Designing a minibinder against a sigma-70 region 4 protein

The target was an RNA polymerase sigma-70 region 4 domain-containing protein from Bacillota, and the sequence used may represent just one domain of it. Its binding site was mostly helical and rich in lysine and arginine.

Target sequence: MMDRKQLKKYKSNKRRIAGIKKTIDRLVEQLDNVPVVPGKVTKSGDEFPYIEQHVKVVMEEPKEATRLKERIREKRQDLGRLEQENEEVEKYISQLPVGMKKEIFEMVYLDGMTQKEAGESLGYTQARVSQVIKDL

Starting binder, 70 residues long: SKERLIELKNEAVKMMKEKGADEDEIEEFEEEANFLMEEGASIEEILDAIEEIPVMFGESAEALKKRYAQ

Co-folded model of the target and the binder:
Amino acid sequence: MMDRKQLKKYKSNKRRIAGIKKTIDRLVEQLDNVPVVPGKVTKSGDEFPYIEQHVKVVMEEPKEATRLKERIREKRQDLGRLEQENEEVEKYISQLPVGMKKEIFEMVYLDGMTQKEAGESLGYTQARVSQVIKDL
Amino acid sequence: SKERLIELKNEAVKMMKEKGADEDEIEEFEEEANFLMEEGASIEEILDAIEEIPVMFGESAEALKKRYAQ
């Protein structure tokens, strides 16, 4: 069932999607630029009572890289949600029968025209456009 | 800065109220602006969103551009 709020948010969601995509691009670039650093050097040895003699280099992911991956995952989830919301709007409108209602919904919700502007373009009063829009 | 973005948002809301925007329009703008600020939006990006608000288009958006854009 199509939600009127979801229809009204289509253009705003487009701007939000663009913003998240830019954020994801920046985070991916930052992640690619995080150097691989050797992990903590640990020694183990068989001799007592002094410091271990066995050096083992362990490659650890820096905390920065882990944080960036977590942020990217969160942003991709938000992006997916917003894209799905807008895809549902597009699908709903695309499935409307060819005619006045479909044209009005495309103009008002997808193109962001006011009801008055859509009416002027199609030769209808704003009041008639409003009545068509009230019937989801 | 974050402070300047918040000032821009609040001033735009004030102007929307003065111009007769309804509560739904104001709420939607605040939600979008807060979202864009969390995503690191610039002043110009917030100004672009303001320009798409019917009651703000023209004189009001230009006044905010003059005050907040370089």

On the target, one helical stretch presented the basic residues K9, K11, R15, R16, K22 and R26, with S12, G19, I20 and T23 among them. K75, L82 and E117 joined the site from other helices, and G112, M113 and T114 from a loop.

All structures and binding effects described here were inferred by computation, not observed in experiments. Each mutant was made from the best design so far, called the template, and compared with it.

Mutant 1. E52D shortened an acidic side chain on binder helix 3, where the glutamate had formed a salt bridge with target R15. The takeaway was that predicted binding improved greatly. The aspartate bridged both K11 and R15 of the target and also rested against R15. Elsewhere, binder E32 gained contact with target R16, while binder E28 lost its bonds to target S12 and R16. The shorter side chain probably held the same charge in a snugger fit with R15. This mutant became the template.

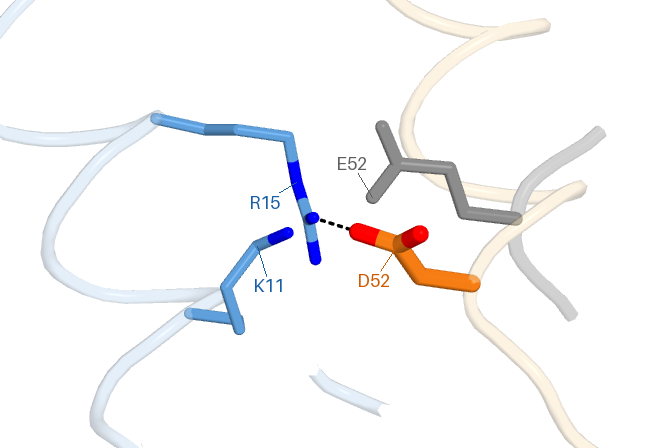
E52D beside target K11 and R15, with the old side chain in gray, the new one in orange and target residues in blue. Each close-up shows one of several predicted models, with close polar atoms joined by dashes; the text goes by what most predictions agree on, which may be fewer bonds.

Mutant 2. F35E put an acid on binder helix 2 in place of a ring that had lain against target R16 and I20. For the modelled complex, this was a strongly affinity-reducing change. No reliable binding pose emerged. Although the site was basic, this spot offered a nonpolar surface, made of the isoleucine and the arginine's carbon chain, which a carboxylate would probably cover poorly. The template kept F35.

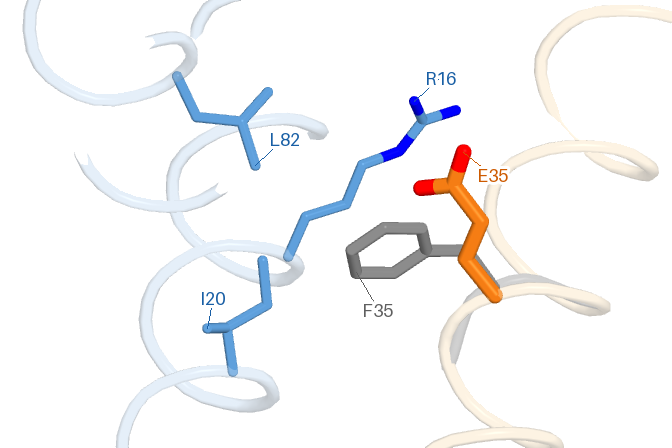
F35E laid onto the template's pose, with target R16, I20 and L82.

Mutant 3. L36F enlarged a hydrophobic residue on binder helix 2 that had leaned on target R15. The mutation sharply lowered predicted affinity. The binder could no longer be placed with confidence, so there were no new contacts to inspect. A rigid ring may have been too bulky for the space that leucine filled beside the arginine, and L36 stayed.

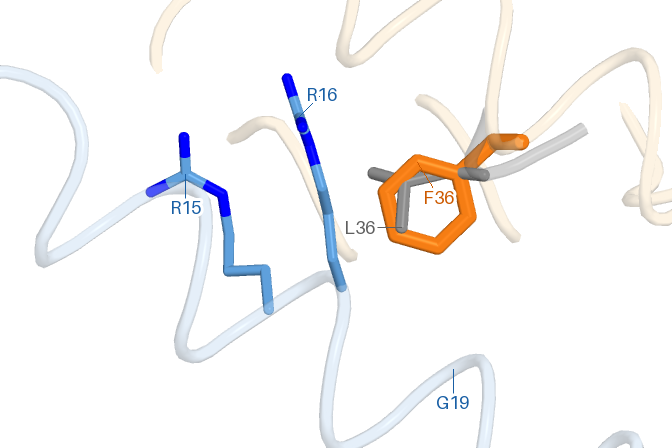
L36F with target R15, R16 and G19.

Mutant 4. A49Q put a longer, polar side chain on binder helix 3, where alanine had also touched target R15. Once it was made, the computed interaction was undermined. Glutamine still contacted R15, but binder D52 no longer nestled against that arginine. The extra length probably disturbed the fit of its neighbours, and the mutation was dropped.

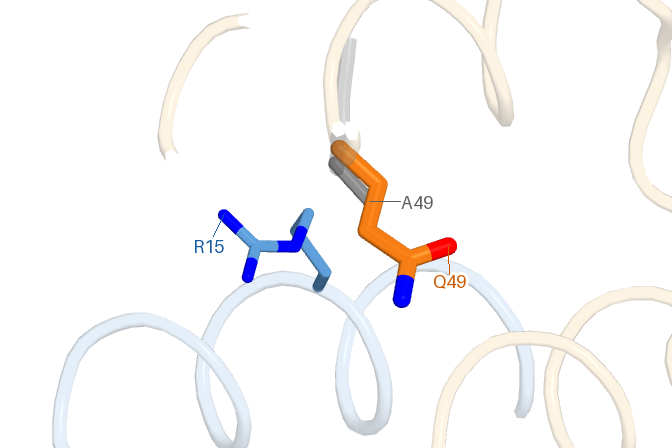
A49Q with target R15.

Mutant 5. F35Y added a hydroxyl to the binder ring that had covered target R16 and I20. Per the model, it probably impaired recognition of the target severely. The complex had no dependable predicted arrangement. One plausible reason is that a hydroxyl is costly to bury near a nonpolar surface, since it must give up bonds to water. The template was unchanged.

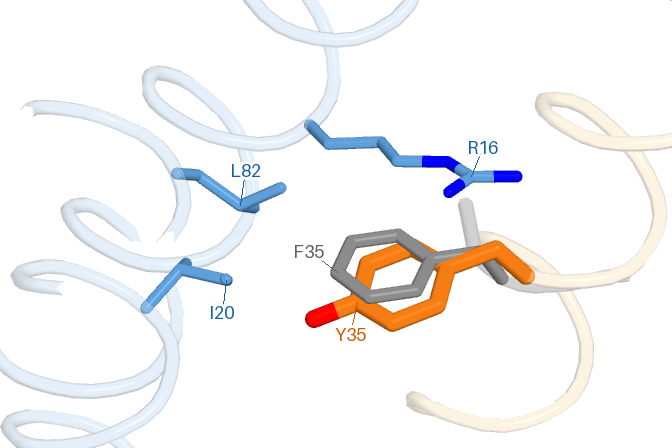
F35Y with target R16, I20 and L82.

Mutant 6. E31D shortened an acid on binder helix 2. The glutamate had bridged to target K9 in the starting design, but in the template it only grazed target R16. The mutant's predicted grip was tighter than before. Aspartate likewise just brushed R16, so its own contacts did not explain the gain. Binder E28 did recover its salt bridge with R16, which suggested an indirect effect. The template now carried E31D+E52D.

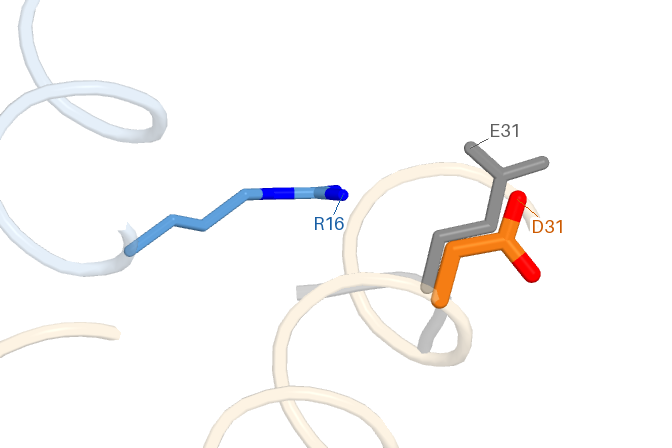
E31D with target R16.

Mutant 7. F57K placed a positive charge in a binder loop, where phenylalanine had rested on target E117. The upshot was better predicted binding. Lysine kept that contact and added a salt bridge to E117, although the bridge between binder E28 and target R16 disappeared. Lysine likely suited this acidic spot because its carbon chain could lie along the glutamate while its amino group paired with the charge. The template became E31D+E52D+F57K.

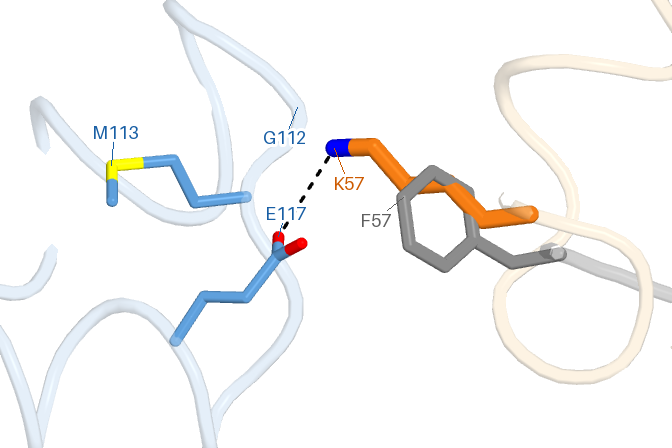
F57K with target G112, M113 and E117.

Mutant 8. F35Y was made again on this newer template, whose phenylalanine still sat against target R16 and I20. In the computed complex, it was an affinity-reducing change. This time a pose was obtained, in which tyrosine touched R16 and hydrogen-bonded to target D78 but had lost I20. The new polar bond apparently did not repay the missing hydrophobic contact, and F35 was retained.

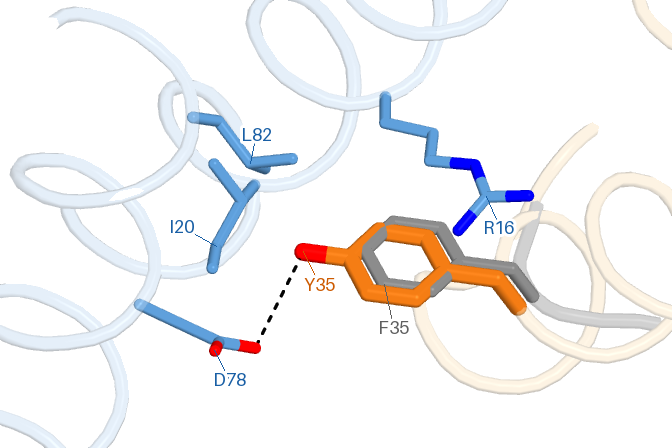
F35Y with target R16, I20, D78 and L82.

Mutant 9. E32D shortened a glutamate on binder helix 2 that had lain against target S12, hydrogen-bonded to it and formed a salt bridge with target R15. Its effect was to lower predicted affinity greatly. Aspartate kept the hydrogen bond but lost the close packing with S12, and it paired with target R16 instead of R15. Binder D52 also stopped resting on R15, while binder D48 gained a backbone hydrogen bond with it. Glutamate's reach was probably needed to engage R15 from this position, so E32 stayed.

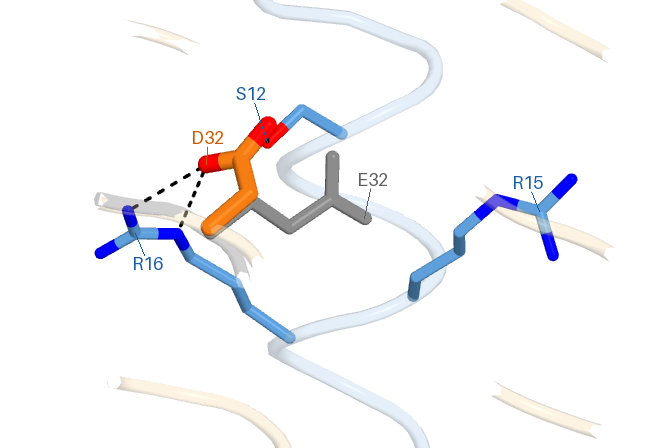
E32D with target S12, R15 and R16.

Mutant 10. E39G removed a side chain from binder helix 2 that had touched target G19, hydrogen-bonded to target T23 and bridged to target K75. With this mutation, the modelled interaction was badly weakened. Glycine made only glancing contact with target T23 and R26. The lost bonds were the likely cause, and glycine's flexibility may also have destabilized the helix. The template kept E39.

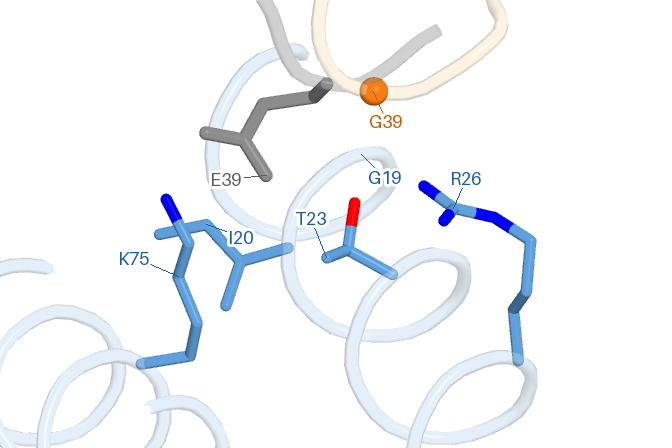
E39G with target G19, I20, T23, R26 and K75.

Mutant 11. E45L put a hydrophobic residue on binder helix 3, where glutamate had paired with target K22. According to the model, it probably impaired recognition. Leucine gave up the salt bridge and settled against target R15, which also gained a bridge from binder D48. These contacts seemingly could not replace the charge pair with K22, and the mutation was not carried forward.

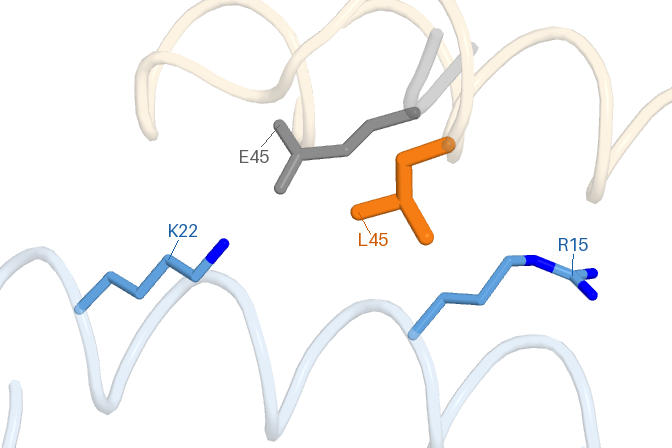
E45L with target R15 and K22.

Mutant 12. D52E restored the longer acid on binder helix 3, where aspartate had bridged target K11 and R15 and lain against R15. The expected grip on the target was looser than before. Glutamate kept both salt bridges but leaned on K11 instead of R15, and binder K57 gained contact with target T114. Because both bridges survived, aspartate's advantage probably lay in its close fit to R15. D52 remained in the template.

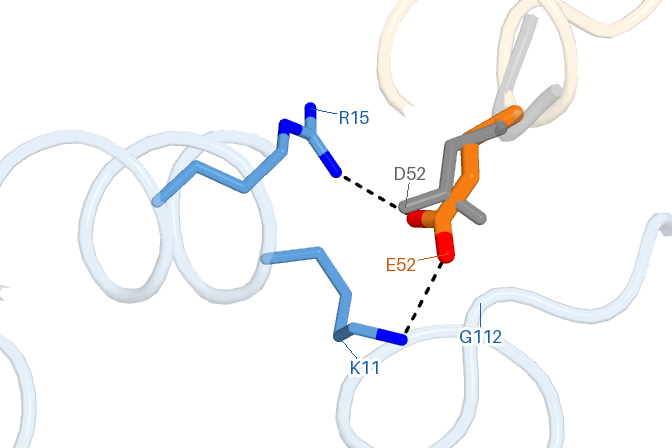
D52E with target K11, R15 and G112.

Mutant 13. F35L exchanged the binder's ring, which had contacted target R16 and I20, for a branched hydrophobic side chain. Here predicted binding deteriorated steeply. No convincing pose was found. Hydrophobicity alone seemed insufficient at this position, perhaps because leucine lacked the reach and flat face of phenylalanine. The mutant was set aside.

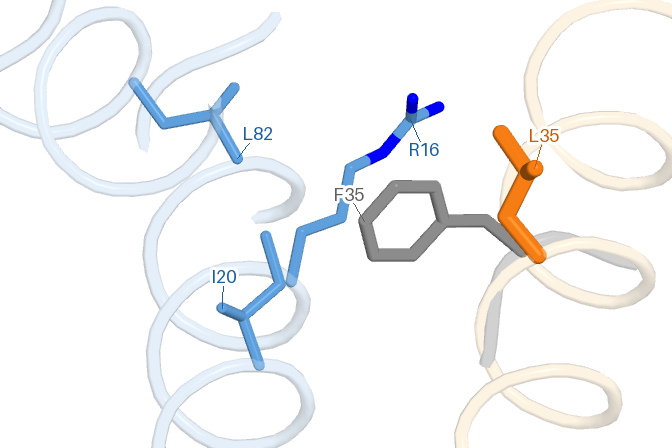
F35L laid onto the template's pose, with target R16, I20 and L82.

Mutant 14. E45K reversed the charge of the binder residue that had formed a salt bridge with target K22. For the binder in complex, this was predicted to reduce affinity. The binder adopted a different pose, with the new lysine paired to target E74. Losing the attraction to K22, and facing a like charge instead, may have driven the shift. The template kept E45.

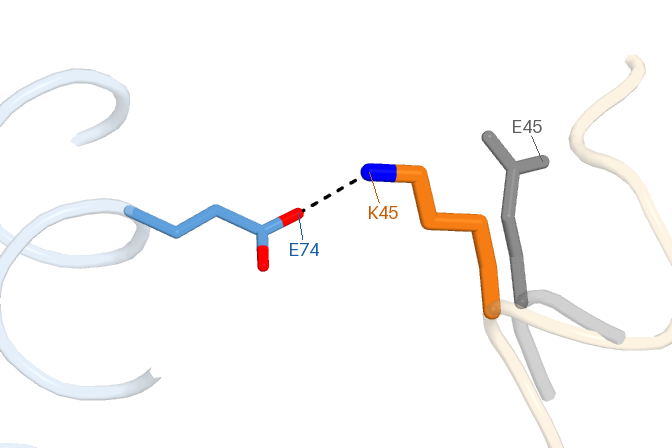
E45K with target E74, showing the old binder laid onto the new pose.

Mutant 15. F35R introduced a long, basic side chain where the binder's phenylalanine had met target R16 and I20. It cut computed affinity by a large margin. The binder's placement became uncertain. Arginine probably covered the nonpolar patch poorly and brought a positive charge close to target R16. F35 was again retained.

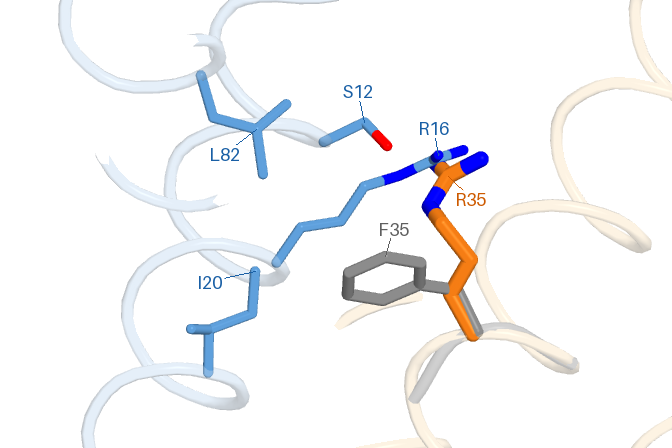
F35R laid onto the template's pose, with target S12, R16, I20 and L82.

Mutant 16. A49D put an acid on binder helix 3, where alanine had sat against target R15. Once it was made, the predicted interaction was severely undermined. There was no trustworthy pose to show why. As with glutamine, a larger polar group may not have fitted beside R15, despite the complementary charge. Aspartate also favors helices less than alanine does, and could have repelled binder D48 and D52. The template kept A49.

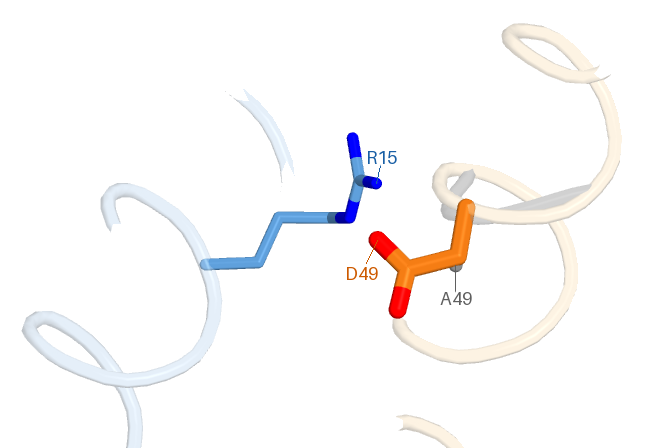
A49D laid onto the template's pose, with target R15.

The best design overall was mutant 7, carrying E31D+E52D+F57K. It was predicted to bind far better than the starting design, and its interface was modelled with confidence.

Final sequence: SKERLIELKNEAVKMMKEKGADEDEIEEFEDEANFLMEEGASIEEILDAIEDIPVMKGESAEALKKRYAQ

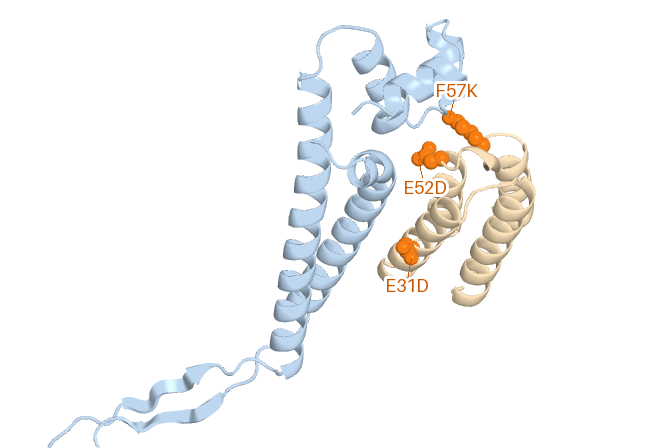
The whole final complex, with the target in pale blue, the binder in pale orange and the side chains changed by E31D+E52D+F57K as orange spheres.

Taken together, the predictions favored a binder that met this basic site with acids of particular lengths. On binder helix 2, they favored glutamate at position 32, reaching target S12 and R15, and at position 39, reaching target T23 and K75. On helix 3, they favored glutamate at 45 for target K22 and the shorter aspartate at 52 for target K11 and R15. Aspartate was also preferred at binder position 31, though it made little direct contact. Opposite the acidic target E117, the preference was for lysine at binder position 57.

The nonpolar contacts appeared to depend just as closely on shape. The predictions favored phenylalanine at binder position 35, against target R16 and I20, over every replacement tried, along with leucine at 36 and alanine at 49 beside target R15. They argued against crowding that arginine with larger side chains, shortening binder E32, stripping the side chain from binder E39, or removing or reversing the charge of binder E45.